Q: How does a binder grip a surface that mixes exposed backbone, charged side chains and greasy patches? That is the problem at this site on a DJ-1/PfpI domain-containing protein.

The target is: MKAKVSGLAKVLLFIENNFEDMEAMYPYYRLLEAGFTVDVAGPQQEIVYKGKYGYPLAATVAAEAVTLSDYVALIIPGGQAPDKMRMNEAMVDLVRQADKQGLVIGAICHGPQLLIEADIVRGRNVTCYRSVLTDILNAGGIYHDLEVIMDDNLVTSRTPIDLPAFMQQILKQLI

The starting 65-residue minibinder is: MTLLEIAQKQFKNLIKERGSDEEAINKLARYFRRAVARLEKKGMPPEEAKKVRQFIKEQLEKLKQ

A model of the two together, with the target as the first chain:
């Protein structure tokens, strides 16, 4: 299919092994449906990363090679993947840069662990998977138990059941 | 890169890829207007915000020609 089907701005989706399959794939296809190009950023380009339930997704760009100015949003899925992502300096720096530049940042479930690592939650209204709650509070965030919270450029949600509200809010900022 | 430089790059790429696609240009214009508003709340210099808004206005005016 020719590029005219996907000619809108680009969205960056983070990936690492043991991601929550729905939290990566639901945003991925919702964005494609809306006409966006989605680049998948992992530690290494062209490596296939596997969700905790086995769904494969290949990185299209290495995190170190990302030119953030090409994108309008950054999406961070949850699962166990954020635990590894937060140890990757390139991925954490991309989160910090994205916030500084006012990029829309979506983080769901454990994905807010990267927001904590980038030190961008202080004084901001966020949600997360319940096991991250104390970490959010210790980082200075203001926790809400709601399916979606938007605070300026940050959009956060808790679990896969929240994915429709999560993506509705993100797309509202992009369209 | 500044927000202005980012906007210039993204509009240039959009036009190169899709030409004068009115719907796509309007969507990108709305995106950057929201981004300017958010960064102003975070202390973006008024002079920079003005430049970004003027650039967006110019892109939209080109559609009416």
């Amino acid at each position: 299919m020719k590029a005219k089907v996907s000619g809108l701005a680009k969205v960056l989706l983070f990936i690492e092994n043991n991601f929550e399959d729905m939290e990566a794939m639901y945003p991925y296809y919702r964005l494609l449906e809306a006409g966006f190009t989605v680049d998948v950023a992992g530690p290494q380009q062209e490596i296939v990363y596997k969700g905790k339930y086995g769904y494969p997704l290949a990185a299209t760009v290495a995190a170190e090679a990302v030119t953030l100015s090409d994108y309008v949003a950054l999406i961070i899925p949850g699962g166990q993947a954020p635990d590894k992502m937060r140890m990757n300096e390139a991925m954490v720096d991309l989160v910090r840069q994205a916030d500084k530049q006012g990029l829309v940042i979506g983080a769901i479930c454990h994905g807010p662990q990267l927001l904590i690592e980038a030190d961008i939650v202080r004084g901001r209204n966020v949600t997360c998977y319940r096991s991250v709650l104390t970490d959010i509070l210790n980082a200075g965030g203001i926790y809400h138990d709601l399916e979606v919270i938007m605070d300026d450029n940050l959009v956060t949600s808790r679990t896969p059941i929240d994915l429709p509200a999560f993506m509705q809010q993100i797309l509202k900022q992009l369209i | 890169m500044t927000l202005l430089e980012i906007a210039q790059k993204q509009f240039k790429n959009l036009i190169k890829e899709r030409g004068s696609d009115e719907e796509a240009i309007n969507k990108l214009a709305r995106y950057f207007r929201r981004a300017v508003a958010r960064l102003e709340k975070k202390g973006m210099p008024p002079e920079e915000a003005k430049k970004v808004r003027q650039f967006i206005k110019e892109q939209l005016e080109k559609l009416k020609q």

A: Polar groups that give up water need new partners, while nonpolar ones need a close fit. Every structure and binding outcome here is a computed prediction, with nothing measured in an experiment.

Q: Binder Tyr31 hydrogen-bonds to the backbone of target Val72 and rests against Val72 and Leu174. What happens to binding with isoleucine in place of Tyr31?

A: Predicted binding gets weaker, and the candidate has no reliable pose. Isoleucine lacks both the ring and the hydroxyl, so either loss could matter. The starting design remains the incumbent, the best so far.

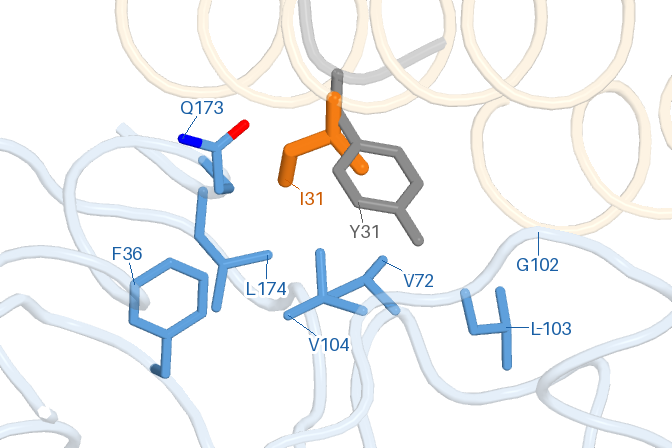
Isoleucine (orange) in place of binder Tyr31 (gray), with target residues including Val72 and Leu174 in blue. In every panel, a dashed line is a polar contact in that particular model; the text goes by what most predictions agree on, which may be fewer bonds.

Q: Binder Gln10 hydrogen-bonds to the target backbone at Ser69 and Tyr71. With methionine in place of Gln10, how does the candidate compare with the incumbent?

A: It is predicted to bind worse. Its placement is uncertain, but methionine cannot donate hydrogen bonds as the amide does, which may explain the loss.

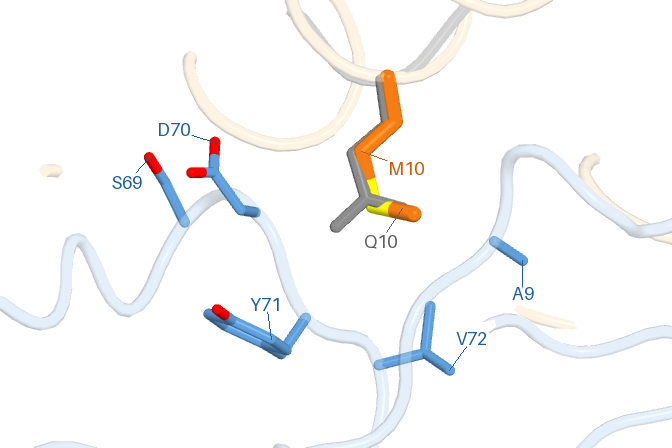
Methionine in place of binder Gln10, with target Ser69 and Tyr71.

Q: Binder Arg38 hydrogen-bonds to the backbone of target Gly102 and lies against Asp152 and Asn153. Claim: threonine in place of Arg38 makes a better binder. Agree or disagree?

A: Disagree; modelled binding is worse. No dependable pose emerges, leaving the cause open, though threonine's branched side chain is generally unfavorable in a helix.

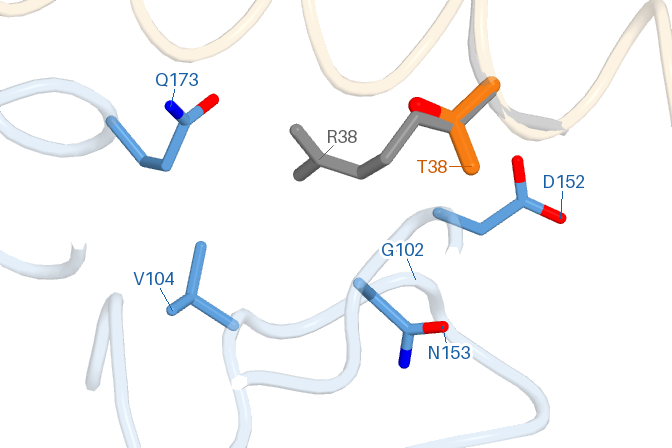
Threonine in place of binder Arg38, laid onto the earlier design's pose, with target Gly102, Asp152 and Asn153.

Q: Binder Arg34 hydrogen-bonds to the target backbone at Lys172 and Gln173. Is isoleucine in place of Arg34 an upgrade or a downgrade?

A: A predicted downgrade, with no clear docking position. The backbone at the end of this target helix probably favors a long hydrogen-bond donor.

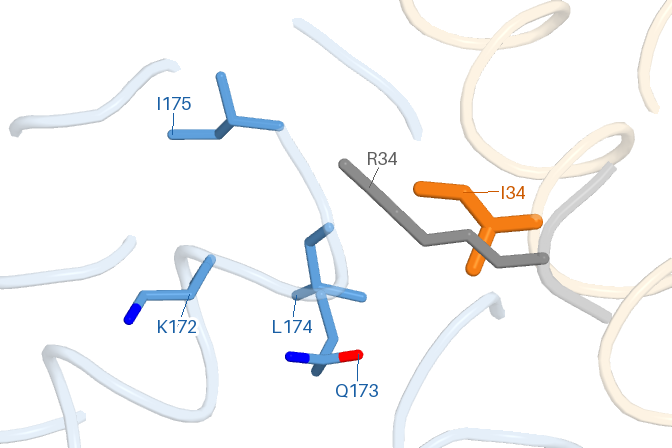
Isoleucine in place of binder Arg34, with target Lys172 and Gln173.

Q: Binder Glu17 only grazes target Ser6 and Gly7. Is binding diminished with leucine in place of Glu17?

A: Yes, predicted binding is diminished, and the candidate cannot be placed reliably. Glutamate's faint contacts do not explain why.

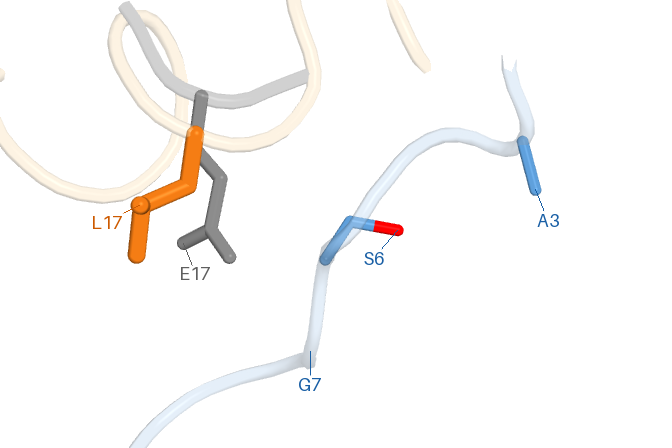
Leucine in place of binder Glu17, with target Ser6 and Gly7.

Q: What is the expected outcome of tyrosine in place of Arg38, the binder residue that meets target Gly102, Asp152 and Asn153?

A: Probably diminished binding. There is no trustworthy pose to inspect, but a rigid ring may fit poorly among these polar groups.

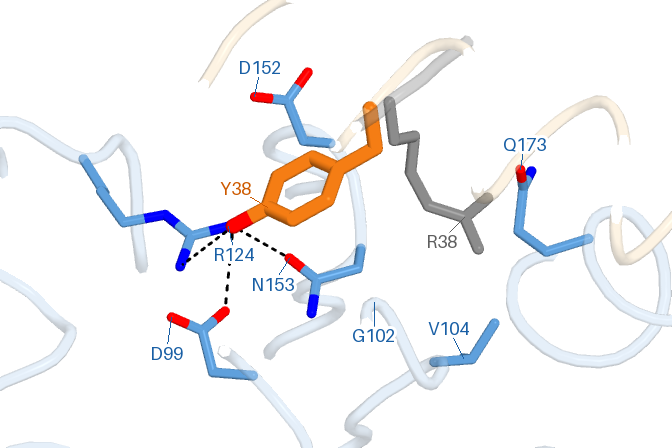
Tyrosine in place of binder Arg38, with target Gly102, Asp152 and Asn153.

Q: Binder Lys27 leans on target Ile175. What happens with methionine in place of Lys27?

A: Predicted binding improves greatly, and this candidate becomes the incumbent. Methionine nestles against target Leu8, Phe36 and Leu174, suggesting that a flexible, uncharged chain suits this greasy patch. Elsewhere, binder Arg18 gains a hydrogen bond to the backbone of target Ser6, while binder Arg34 loses its bond to target Lys172.

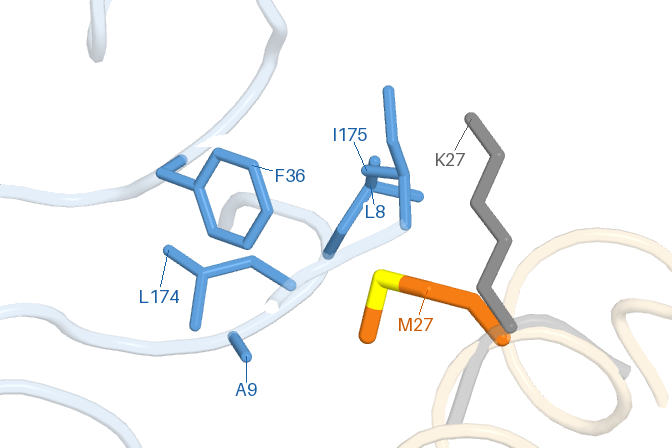
Methionine in place of binder Lys27, with target Leu8, Phe36, Leu174 and Ile175.

Q: Binder Lys42 forms a salt bridge with target Asp99, touches Asp152 and sits near the target's like-charged Arg124. How does arginine in place of Lys42 compare?

A: It is predicted to bind better and is carried forward. Arginine forms salt bridges with both target aspartates and hydrogen-bonds to Asn153 and the Asp99 backbone. Its broad charged tip can serve several partners, which probably outweighs having target Arg124 still nearby.

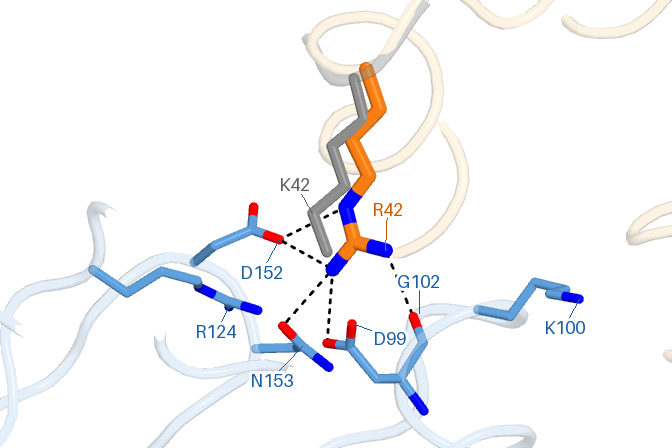
Arginine in place of binder Lys42, with target Asp99, Arg124, Asp152 and Asn153.

Q: Binder Leu3 just brushes target Gln101. Claim: glycine in place of Leu3 beats the incumbent. Agree or disagree?

A: Disagree; computed binding is far worse. Glycine makes no lasting target contact, but there is little contact to lose. It may instead loosen the binder's first helix, since glycine makes a backbone more flexible.

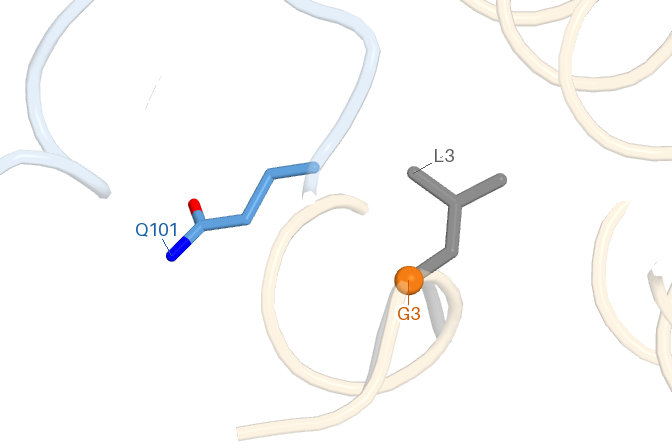
Glycine in place of binder Leu3, with target Gln101.

Q: In the incumbent, Met27 touches target Leu8, Phe36, Leu174 and Ile175. Is arginine in place of Met27 an upgrade or a downgrade?

A: Neither; the prediction is a sideways move, so methionine stays. Arginine keeps contact with target Leu8 and Ile175 and hydrogen-bonds to the backbone of target Ala34. That bond may compensate for the reduced nonpolar packing.

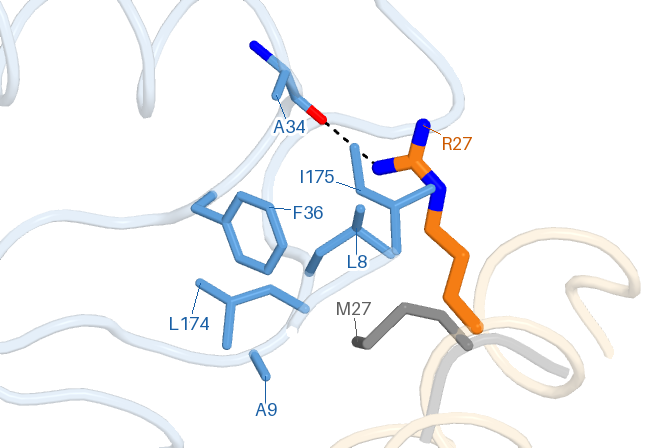
Arginine in place of binder Met27, with target Leu8, Ala34 and Ile175.

Q: Binder Arg34 now lies along target Gln173 and hydrogen-bonds to its backbone. Is binding diminished with asparagine in place of Arg34?

A: Yes, it is predicted to be. Asparagine scarcely reaches target Gln173. Taken with the isoleucine swap, this suggests that the position needs length as well as polarity.

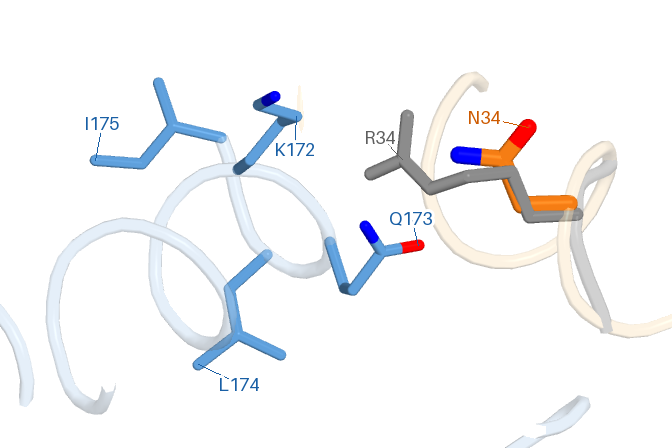
Asparagine in place of binder Arg34, with target Gln173.

Q: Binder Ala35, on the second helix, has no consistent contact with the target. What is expected from arginine in place of Ala35?

A: Probably much improved binding, making this the new incumbent. Arginine hydrogen-bonds to the backbone of target Gln101 and lies across Gly102 and Leu103, apparently spanning a gap that alanine cannot. Binder Leu39 also gains contact with target Gly102, while binder Ile6 loses touch with target Gln101.

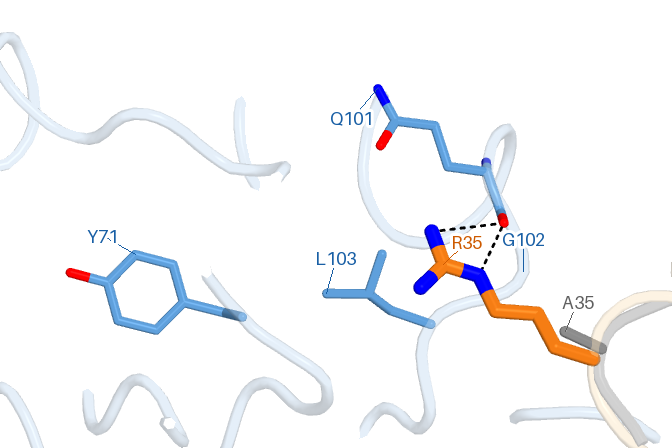
Arginine in place of binder Ala35, with target Gln101, Gly102 and Leu103.

Q: Binder Leu14 sits against target Leu8. What happens with phenylalanine in place of Leu14?

A: Modelled binding gets weaker. Phenylalanine touches the same target leucine, so the contacts offer no explanation; perhaps the larger ring is harder to accommodate.

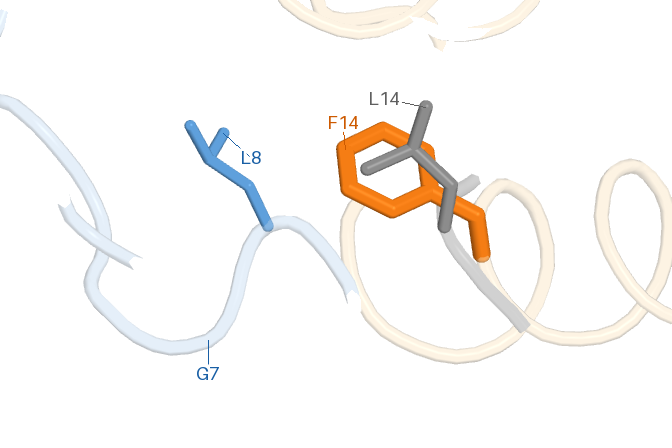
Phenylalanine in place of binder Leu14, with target Gly7 and Leu8.

Q: Binder Arg18 runs along the target loop from Val5 to Leu8, hydrogen-bonding to the Ser6 backbone. How does asparagine in place of Arg18 compare?

A: It is predicted to bind comparably, and the incumbent stands. Asparagine touches target Val5 and bonds to the Gly7 backbone instead. One backbone bond may substitute for another on this loop.

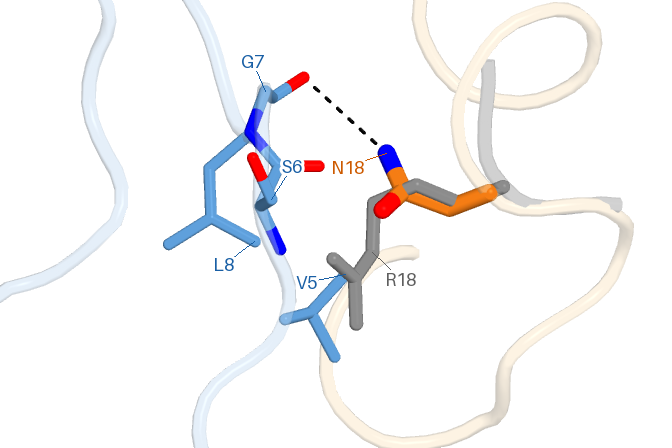
Asparagine in place of binder Arg18, with target Val5, Ser6, Gly7 and Leu8.

Q: Binder Tyr31 still bonds to the backbone of target Val72 and contacts Val72 and Leu174. Claim: phenylalanine in place of Tyr31 binds better. Agree or disagree?

A: Disagree; it is predicted to bind far worse. The ring keeps both contacts, but the hydrogen bond disappears, and binder Leu39 loses contact with target Gly102. Because the swap removes only the hydroxyl, that group's bond is probably an important anchor.

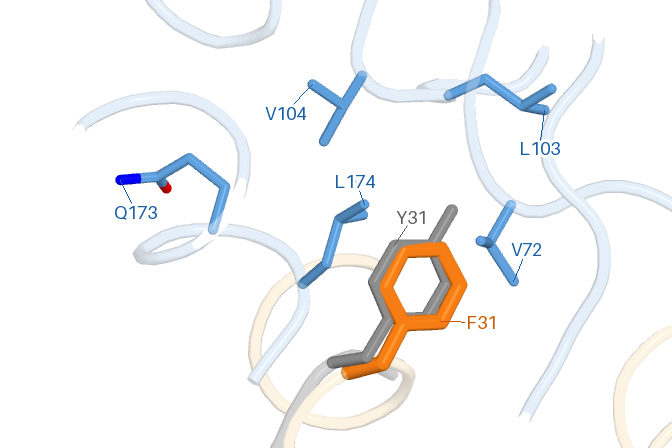
Phenylalanine in place of binder Tyr31, with target Val72 and Leu174.

Q: Binder Arg35 bonds to the backbone of target Gln101 and covers Gly102 and Leu103. Is proline in place of Arg35 an upgrade or a downgrade?

A: A large predicted downgrade, without a convincing pose. Proline cannot supply arginine's reach or hydrogen bond, and it may also distort the second helix.

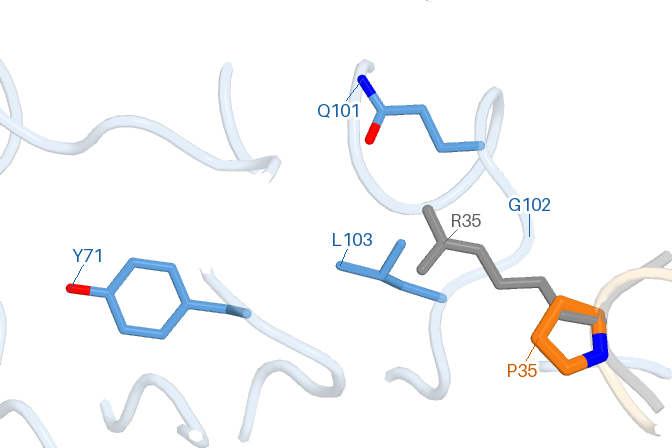
Proline in place of binder Arg35, with target Gln101, Gly102 and Leu103.

Q: Starting from those same contacts, is binding diminished with isoleucine in place of Arg35?

A: Yes, predicted binding falls sharply. Isoleucine only skims target Gln101 and Gly102, and binder Leu39 no longer rests on Gly102. Isoleucine is much easier on a helix than proline, so the shared problem is probably the loss of arginine's reach and backbone bond.

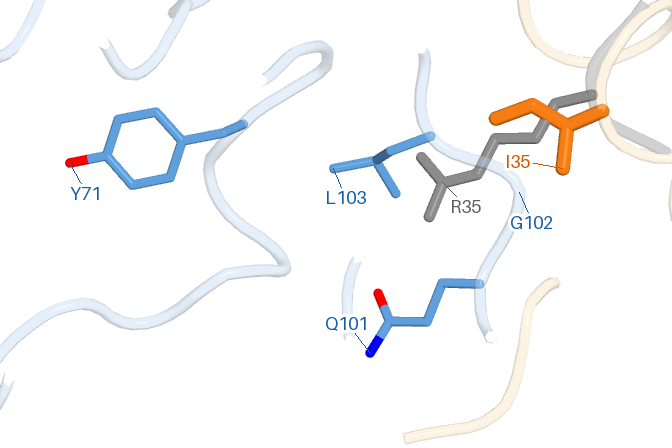
Isoleucine in place of binder Arg35, with target Gln101 and Gly102.

Q: Binder Arg38 still bonds to the backbone of target Gly102 and touches Asp152 and Asn153. What is expected from glycine in place of Arg38?

A: Probably unchanged binding, so arginine stays. Glycine makes only glancing contact with target Asp152, which suggests that arginine's contacts are dispensable here. Threonine and tyrosine may bring problems of their own, or binder Arg35 and Arg42, absent from those candidates, may now hold this region. The comparisons cannot separate these explanations.

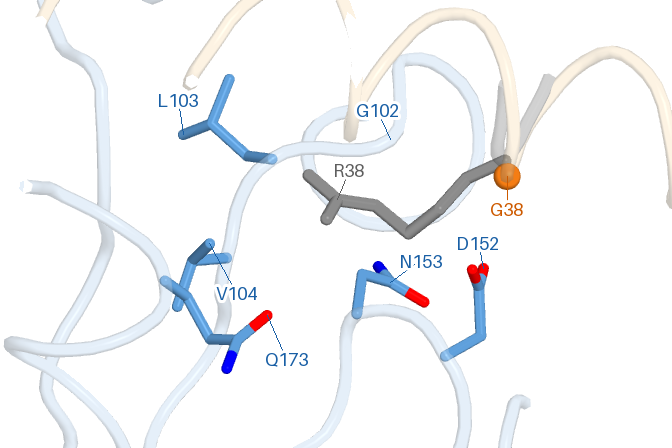
Glycine in place of binder Arg38, with target Gly102, Asp152 and Asn153.

Q: Which design is best overall?

A: The one with methionine in place of Lys27, arginine in place of Ala35 and arginine in place of Lys42. It is predicted to bind far better than the start, with a confidently modelled interface.

Its sequence is: MTLLEIAQKQFKNLIKERGSDEEAINMLARYFRRRVARLEKRGMPPEEAKKVRQFIKEQLEKLKQ

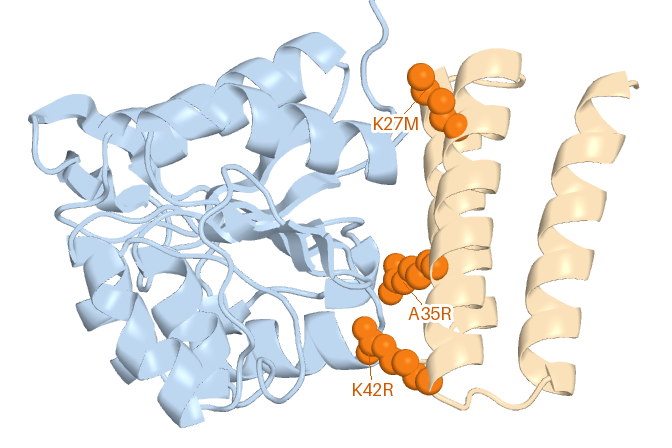
The whole final complex, with the target in pale blue, the binder in pale orange and the side chains that differ from the start as orange spheres.

Q: What does this target want from a binder?

A: The predictions favor side chains that hydrogen-bond to its exposed backbone. On the binder, that means tyrosine with its hydroxyl at 31, long arginines at 34 and 35, and glutamine's amide at 10. They also favor arginine at 42 to engage target Asp99 and Asp152, and a flexible chain at 27 that reaches target Leu8, where methionine and arginine do about equally well.

There is some freedom at binder positions 18 and 38, which tolerate asparagine and glycine respectively in the final design. The predictions argue against shorter or nonpolar replacements at 10, 31, 34 and 35, and against threonine or tyrosine at 38, at least in the starting design. On the first helix, they disfavor glycine at 3, phenylalanine at 14 and leucine at 17, so even positions with little target contact deserve care.